Target, a phage tail assembly chaperone-like domain-containing protein from Pseudomonas: MFAKWIEEDGRFAFELTDNGGIEISDDEHAALFEPHQMVKIIGRGVDGRPELQDPPQPTADELAAIERTWRDNQLSLTDGVVTRHRDELEDGSETTLTATQYAELQTYRRVLRGWPESGEFPLKEHRPVAPSWLAIQSQ
Starting design, a nanobody numbered sequentially along its chain: QVQLVESGGGLVQPGGSLRLSCAASRSLSDFTFVGWYRQAPGKERESVASHVSSGKTFYADSVKGRFTISRDNAKNTVYLQMNSLKPEDTAVYYCTTLEYGDVEFSWGQGTQVTVSS

Predicted complex (target, then binder):
């Protein structure tokens, strides 16, 4: 199997006969086309051979915008919970949240508001963690 | 998995225009991020244009004023309108998306744009 980089197309052409490309094994060729959970791209390695490569990362500004959007959505999803608790208190009704749960929710929302100022921003693995009892649509 | 299919690439003369399309297998409302990236021969891949669901758009300095990202929610399609094309715009262009709450981006296979006289 021969892999020739086609500059005009920005991709490899794979042929059984010598096309002027680099010879690769059948196992190497098969590995390039294995199904993936993430889309990998077939790029040119440092040795000129085809290899699976990760896609490029978003810019720092793009990541920041994504993380601010996530944070705003978390605040929006919890706005109704806050309003409900306050309305229940004003009515003298039994509250859906305990006082402890409400305090934890207030803490979570405070940390959310400060997420862009955190030293870990915009790393998604360091996002503020919601209280475990909070059953919201956080997708 | 989200499937992305790019189209609209081709050969064009300097000063010409092309419109790239990226058809998604899922509603665009599921995405917090959609974008166009490109890779020119011998260069690193770079962001060209992107749209975050908050309404923010980003453009590379080299394409500002010439390229426009847009979307058609009814067709689940993201577009890149490329005007005043230059030889340096020659690259493979890739569509990408990120679902809200997801950690990994989805990518298309790419479409070649060649600007040559």
């Amino acid at each position: 199997m021969f892999a020739k980089w086609i500059e005009e197309d920005g991709r490899f052409a794979f042929e059984l006969t010598d096309n002027g490309g680099i010879e690769i094994s059948d196992d190497e060729h098969a590995a390039l086309f294995e199904p993936h959970q993430m889309v990998k791209i077939i790029g040119r390695g440092v040795d000129g051979r085809p290899e699976l490569q990760d896609p490029p990362q978003p810019t720092a500004d793009e990541l920041a915008a994504i993380e601010r959007t996530w944070r705003d959505n978390q605040l929006s999803l919890t706005d109704g919970v806050v309003t409900r608790h306050r309305d229940e208190l004003e009515d003298g009704s039994e509250t859906t949240l305990t006082a402890t749960q409400y305090a934890e929710l207030q803490t979570y929302r405070r940390v959310l508001r400060g997420w862009p100022e955190s030293g870990e921003f915009p790393l998604k693995e360091h996002r503020p963690v919601a209280p475990s009892w909070l059953a919201i649509q956080s997708q | 998995q989200v499937q992305l299919v790019e189209s609209g690439g081709g050969l064009v003369q300097p000063g010409g225009s092309l419109r790239l399309s990226c058809a998604a297998s899922r509603s665009l409302s599921d995405f917090t991020f959609v974008g166009w990236y490109r890779q020119a021969p011998g260069k690193e891949r770079e962001s060209v244009a992107s749209h975050v669901s908050s309404g923010k758009t980003f453009y590379a300095d080299s394409v500002k004023g010439r390229f426009t990202i847009s979307r058609d929610n009814a067709k689940n399609t993201v577009y890149l309108q490329m005007n005043s094309l230059k030889p340096e715009d020659t690259a493979v262009y890739y569509c990408t998306t990120l679902e809200y709450g997801d950690v990994e981006f989805s990518w298309g296979q790419g479409t070649q744009v060649t600007v040559s006289s």

All structures and binding effects described here were computed; none was measured.

**Trial 1: T32V and V52M**

This trial paired two substitutions in the binder. T32, in CDR1, made only light contact with the target's I66 and T69. V52, in CDR2, sat against the target's A65 and I66. T32V exchanged a polar side chain for a nonpolar one of similar size, and V52M put in a longer nonpolar one.

The predicted effect of T32V with V52M on binding was negative, and the starting design remained the working design. The model could not place this variant reliably, so its new contacts are unknown. Both new side chains are nonpolar, as suits A65 and I66, so the contacts do not explain the drop.

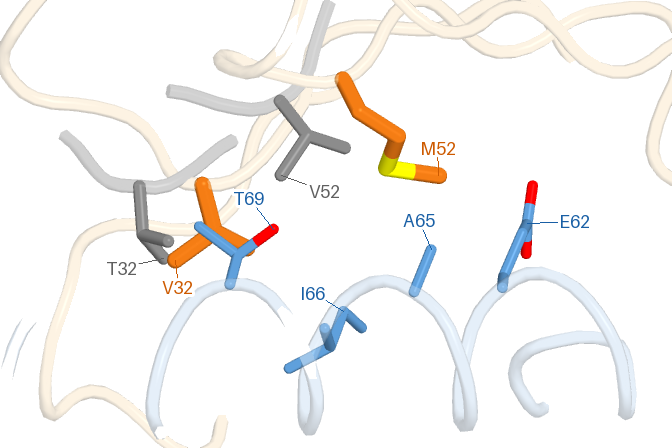
V52M and T32V, with the old side chains in gray, the new ones in orange and the target's E62, A65, I66 and T69 in blue. The close-ups each come from a single predicted structure, whose polar contacts are dashed; only those that persist from model to model count as bonds in the text.

**Trial 2: T32V and E99R**

T32V was tried again, this time with E99R in CDR3. T32 still had its light contact with the target's I66 and T69, while E99 had no lasting contact with the target. E99R reversed a charge, from negative to positive.

What happened to predicted binding with T32V and E99R was that it went up, and the pair was carried into the working design. V32 now rested firmly against I66 and T69, and R99 still had no steady partner. Framework residue Q112 lost its contact with the target's D9. A nonpolar side chain probably suits I66 better than threonine did, but the trial could not separate that from any effect of the charge reversal.

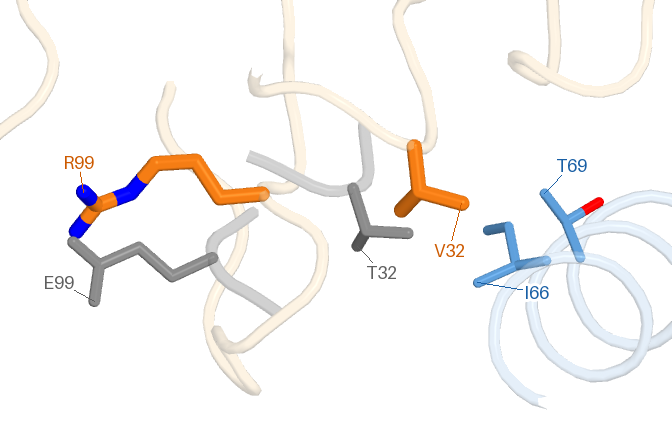
T32V and E99R, shown with the target's I66 and T69.

**Trial 3: V52L**

V52 in CDR2 now touched T69 as well as A65 and I66 on the target. V52L kept the position nonpolar and made the side chain slightly larger.

Here is what V52L did to this binder in the prediction: it left affinity about unchanged. The working design stayed as it was. L52 held A65 and I66 but let go of T69, and the neighboring S54 lost both its hydrogen bond to T69 and its packing there. The kept nonpolar contact may have offset those losses.

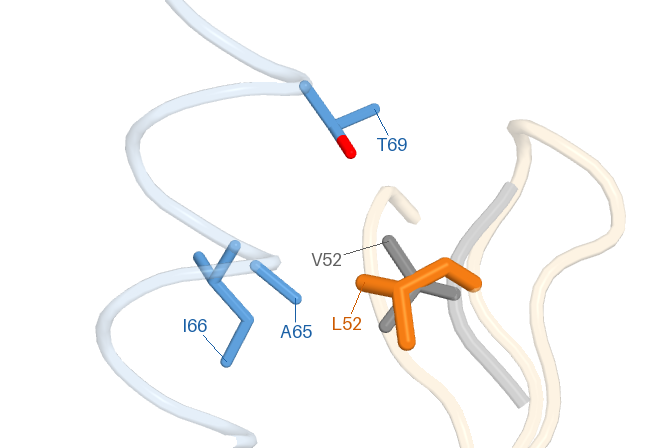
V52L, shown with the target's A65, I66 and T69.

**Trial 4: F33M**

F33 in CDR1 lay against the target's E62 and I66. F33M replaced its rigid aromatic ring with a flexible, unbranched nonpolar chain.

Computationally, the binder carrying F33M bound favorably compared with the working design, and the substitution was kept. M33 touched P58 in addition to E62 and I66, and the whole binder shifted on the target. G101 gained a hydrogen bond from its backbone to K124, and F105 reached P56 and Q57. In exchange, V32 lost T69, Y37 lost its hydrogen bond to E62, and R45 lost I41. Methionine's flexibility may have helped the binder settle into this new arrangement.

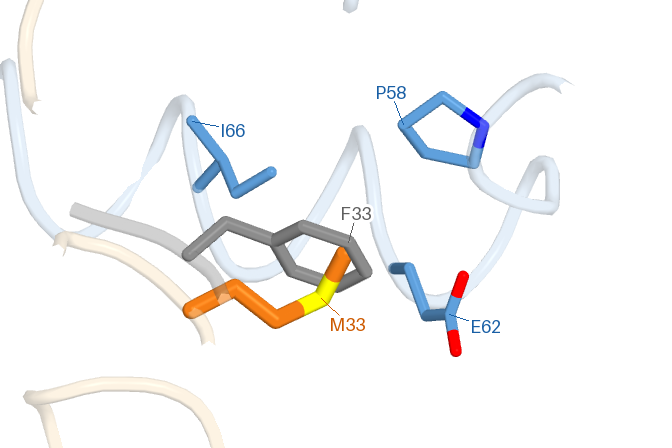
F33M, shown with the target's P58, E62 and I66.

**Trial 5: S50R**

S50 in CDR2 made a hydrogen bond to the target's E62. S50R replaced this small polar residue with a long, positively charged one.

After S50R, the binder showed a large predicted loss in affinity relative to the working design, which was left unchanged. No trustworthy placement emerged, so the fate of the E62 contact is unknown. Arginine's charge is opposite to that of E62, so charge matching alone would not have foretold this result, and the contacts do not explain it.

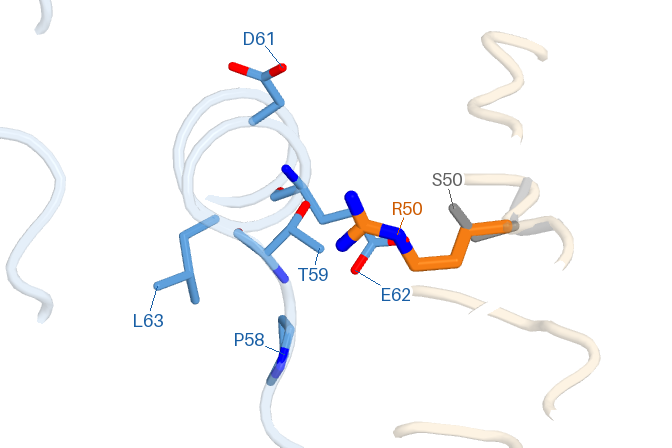
S50R laid onto the earlier design's pose, with the target's P58, T59, D61, E62 and L63.

**Trial 6: G101Y**

G101 in CDR3 made a hydrogen bond from its backbone to the target's K124. G101Y put a large aromatic side chain where there had been none.

Variant G101Y, scored against the target, had a large predicted loss in affinity. The working design did not change. The model gave no dependable position for the variant. One possible reason is that this arrangement of the loop had no room for a side chain as big as tyrosine's.

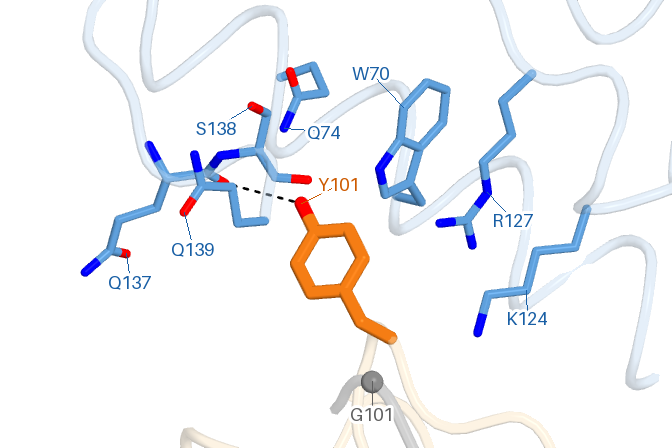
G101Y, shown with the target's W70, Q74, K124, R127, Q137, S138 and Q139.

**Trial 7: M33Q and Y100R**

M33 in CDR1 lay against P58, E62 and I66 on the target, and Y100 in CDR3 against Q139. M33Q made the first position polar, and Y100R replaced an aromatic ring with a charged chain.

The predicted effect of M33Q with Y100R on binding was strongly negative, and neither was kept. The variant's placement was too uncertain to read contacts from. A polar side chain probably suits I66 and P58 less well than methionine, though the blame cannot be divided between the two substitutions.

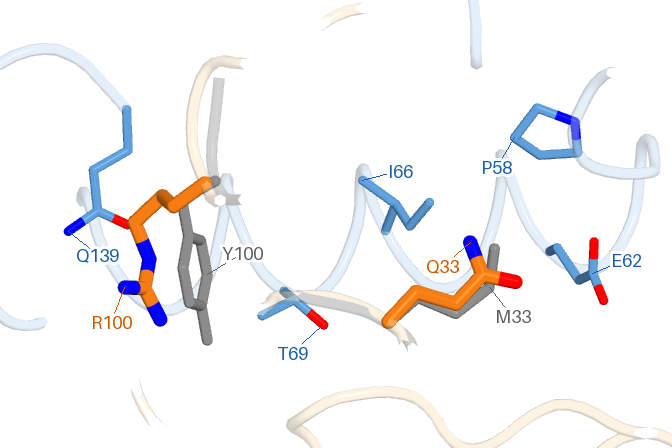
M33Q and Y100R laid onto the earlier design's pose, with the target's P58, E62, I66, T69 and Q139.

**Trial 8: M33W, S50H and Y100S**

Three binder positions changed together. M33 touched P58, E62 and I66, S50 had its hydrogen bond to E62, and Y100 lay against Q139. M33W brought in a bulky aromatic, S50H a larger polar ring, and Y100S a small polar residue.

What happened to predicted binding with M33W, S50H and Y100S was that it went down sharply, and the working design stood. Again no reliable placement was available. Losing the broad surface of Y100 may have contributed, as it may have in the previous trial, but nothing here isolates it.

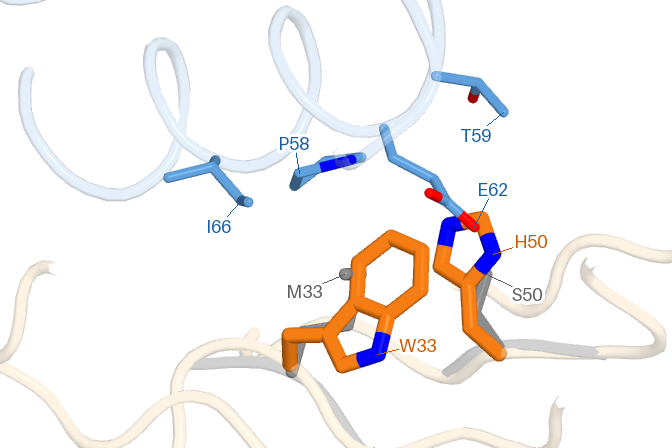
M33W and S50H laid onto the earlier design's pose, with the target's P58, T59, E62 and I66.

**Trial 9: D102W and F105I**

Both positions are in CDR3. D102 made slight contact with the target's K124, while F105 covered P56, Q57 and P58. D102W replaced an acidic residue with a large aromatic, and F105I replaced an aromatic with a smaller, branched nonpolar residue.

Here is what D102W with F105I did to this binder in the prediction: it lowered affinity, and the pair was dropped. W102 touched K124 no more than D102 had. I105 met only P55, giving up all three of the earlier partners. Aromatic rings generally sit well against prolines, so losing F105 is a plausible cause, though the trial did not test it alone.

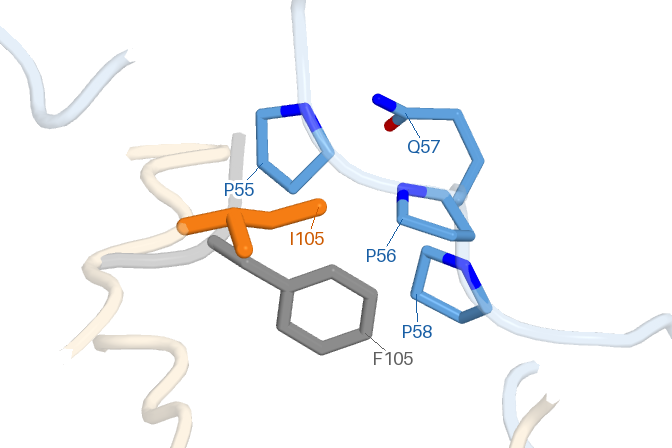
F105I, with the old binder laid onto the new pose and the target's P55, P56, Q57 and P58.

**Trial 10: S50E and V103L**

S50 in CDR2 was hydrogen-bonded to the target's E62, and V103 in CDR3 lightly touched Q57. S50E introduced a negative charge, and V103L a slightly larger nonpolar side chain.

Computationally, the binder carrying S50E and V103L bound comparably to the working design, which was not replaced. The binder sat differently on the target. E50 formed salt bridges with K124 and R127, and L103 lay against D61. The new charge pairs may have paid for the contacts given up in the move.

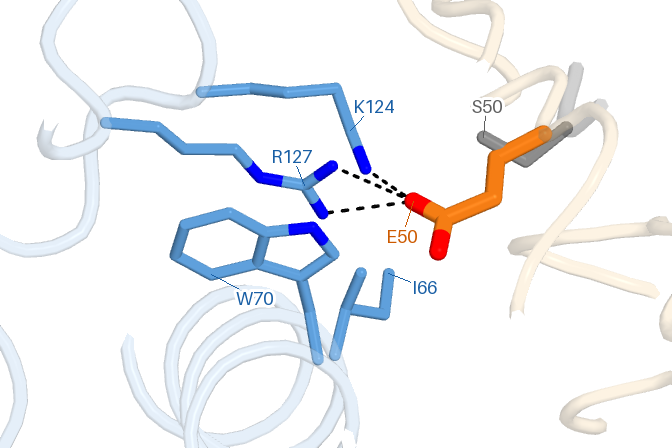
S50E, with the old binder laid onto the new pose and the target's I66, W70, K124 and R127.

**Trial 11: L98D**

L98 in CDR3 lightly touched the target's P58 and I66. L98D exchanged a nonpolar side chain for a negatively charged one.

After L98D, the binder showed a large predicted loss in affinity relative to the working design, and the substitution was rejected. Its placement could not be trusted. A charge facing nonpolar I66 and P58 is unfavorable and may be part of the reason, although so light a contact does not account for so large a drop.

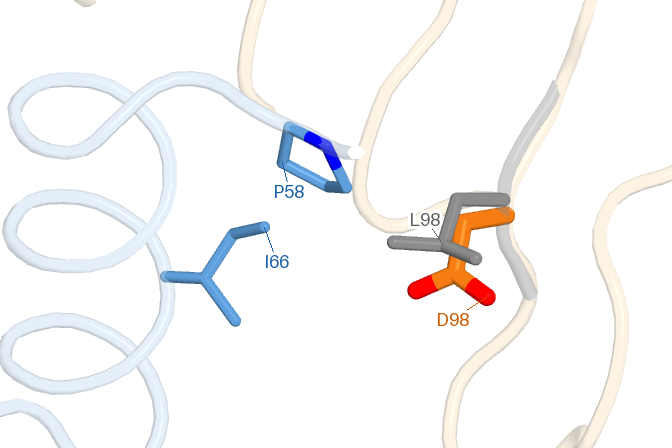
L98D laid onto the earlier design's pose, with the target's P58 and I66.

**Trial 12: F58L and V103L**

F58 in CDR2 lay against D61, E62 and A65 on the target, and V103 in CDR3 lightly touched Q57. F58L replaced an aromatic with a smaller nonpolar residue, and V103L appeared again.

Variant F58L with V103L, scored against the target, had a predicted gain in affinity, and both substitutions joined the working design. L58 kept D61 and E62 but lost A65, while L103 lightly touched Q57, P58 and L63. Y37 regained its hydrogen bond to E62 and packed there too, and Q39 formed one to Q53. M33 lost P58, and F105 lost P56. The smaller L58 may have let the framework sit closer, but the two substitutions were not separated.

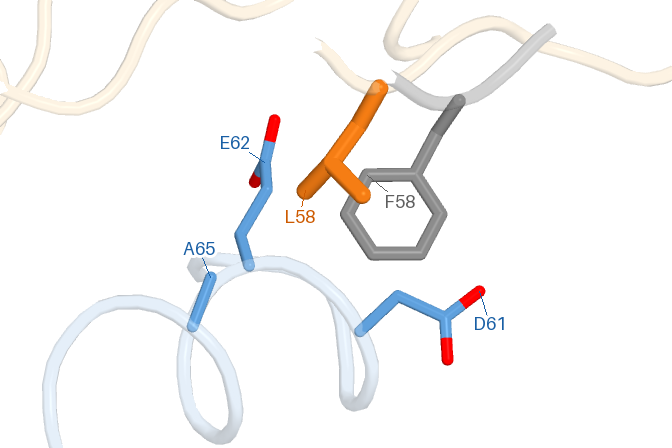
F58L, shown with the target's D61, E62 and A65.

**Trial 13: G101Y**

G101Y was tried again on the updated working design, where G101 in CDR3 made only slight contact with the target's K124.

The predicted effect of G101Y on binding was neutral, and the working design kept its glycine. Y101 made a hydrogen bond from its backbone to K124, G42 formed a backbone-to-backbone one with R44, and F105 touched P56 again. The same substitution had fared far worse earlier, so its effect seems to depend on the surrounding design.

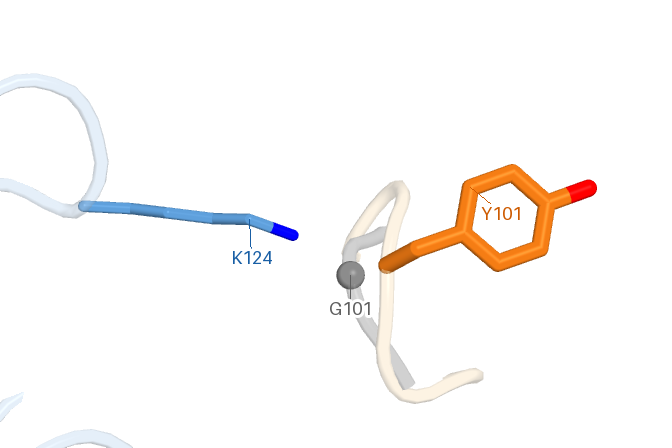
G101Y, shown with the target's K124.

**Trial 14: V52M, S54R and G101Y**

Two CDR2 substitutions accompanied G101Y. V52 lay against the target's A65, S54 against T69, and G101 slightly touched K124. V52M lengthened a nonpolar side chain, and S54R put a long positive one in place of a small polar one.

What happened to predicted binding with V52M, S54R and G101Y was that it went up, and all three were carried forward. M52 covered A65, I66 and T69. R54 lay against T69 and D72, where its charge is opposite to the aspartate's. Y101 packed against Q139 and joined it through a backbone-to-backbone hydrogen bond. V32 regained T69, R45 regained I41, and G42 bonded with R44. G101Y alone had been neutral, so the gain probably needed at least one CDR2 substitution.

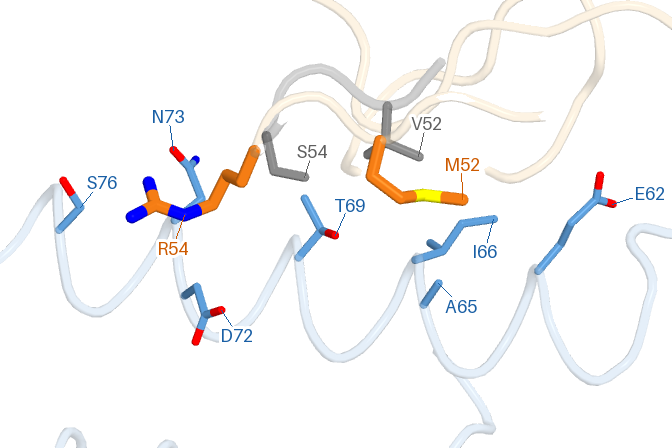
V52M and S54R, shown with the target's E62, A65, I66, T69, D72, N73 and S76.

**Trial 15: Y101G and F105L**

In CDR3, Y101 packed against and hydrogen-bonded with the target's Q139, and F105 covered P56, Q57 and P58. Y101G removed the side chain, and F105L replaced an aromatic with a smaller nonpolar residue.

Here is what Y101G with F105L did to this binder in the prediction: it lowered affinity by a large margin, so both were discarded. G101 turned its backbone hydrogen bond to K124, and L105 kept only P58. M33 lost I66, Q39 lost Q53, and G42 lost R44. Giving up two aromatic side chains at once probably weakened the hold of CDR3.

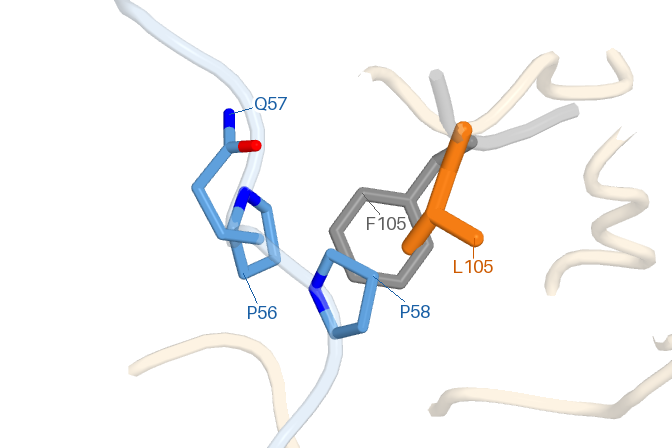
F105L, shown with the target's P56, Q57 and P58.

**Trial 16: S53A**

S53 in CDR2 made slight contact with the target's T69. S53A removed its hydroxyl and left a small nonpolar side chain.

Computationally, the binder carrying S53A bound comparably to the working design, which kept its serine. A53 touched T69 just as lightly. With so little contact before or after, the serine's hydroxyl probably contributed little.

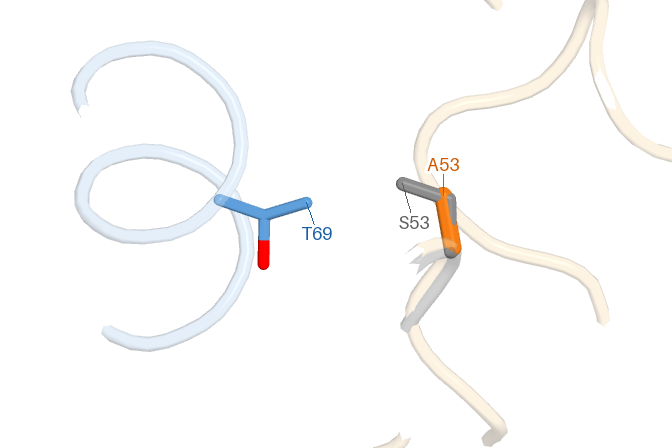
S53A, shown with the target's T69.

**Trial 17: S50E, S53D and D102Y**

S50 hydrogen-bonded and packed against the target's E62, S53 lightly touched T69, and D102 lightly touched K124. S50E and S53D added two negative charges to CDR2, and D102Y replaced a negative charge in CDR3 with an aromatic ring.

After S50E, S53D and D102Y, the binder showed a large predicted loss in affinity relative to the working design, and none was adopted. No reliable placement was obtained. Negative charge near E62 may have been repelled, but the three effects cannot be told apart.

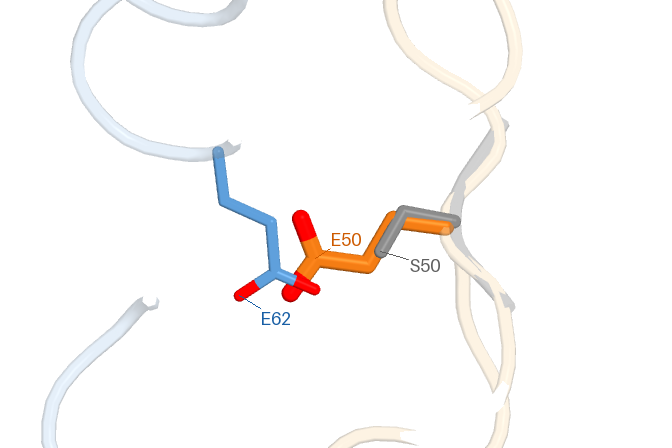
S50E laid onto the earlier design's pose, with the target's E62.

**The final design and what this target favors**

The overall best was the design reached in trial 14, predicted to bind far better than the starting one.

Final design: QVQLVESGGGLVQPGGSLRLSCAASRSLSDFVMVGWYRQAPGKERESVASHMSRGKTLYADSVKGRFTISRDNAKNTVYLQMNSLKPEDTAVYYCTTLRYYDLEFSWGQGTQVTVSS

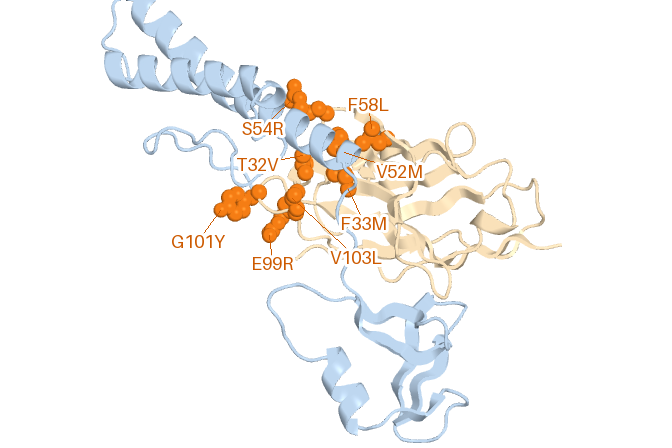
The whole final complex, with the target in pale blue, the binder in pale orange and the side chains that differ from the start as orange spheres.

The predictions favor a nonpolar core against the target's A65 and I66, with T69 at its edge. V32, M33 and M52 fill it in the final design. Methionine at 33 was the clearest single improvement, while the variants with glutamine or tryptophan there fell sharply, each alongside other changes. At 52, leucine matched valine, and methionine did well only in one of its two combinations.

Position 50 favors a small polar residue beside E62. Arginine failed there alone, and glutamate held level only when the binder moved to reach K124 and R127. Near D72, a positive side chain at 54 looks promising, though it was never tested alone.

In CDR3, the predictions favor keeping aromatic F105 over the proline stretch P56 to P58 and Y100 near Q139; every variant that replaced either did worse, always in company. L98 should stay nonpolar, since aspartate there was costly. Tyrosine at 101 depends on its surroundings and should be judged together with the rest of the loop. Leucine at 58 and 103 came with a gain as a pair, so their separate worth remains open.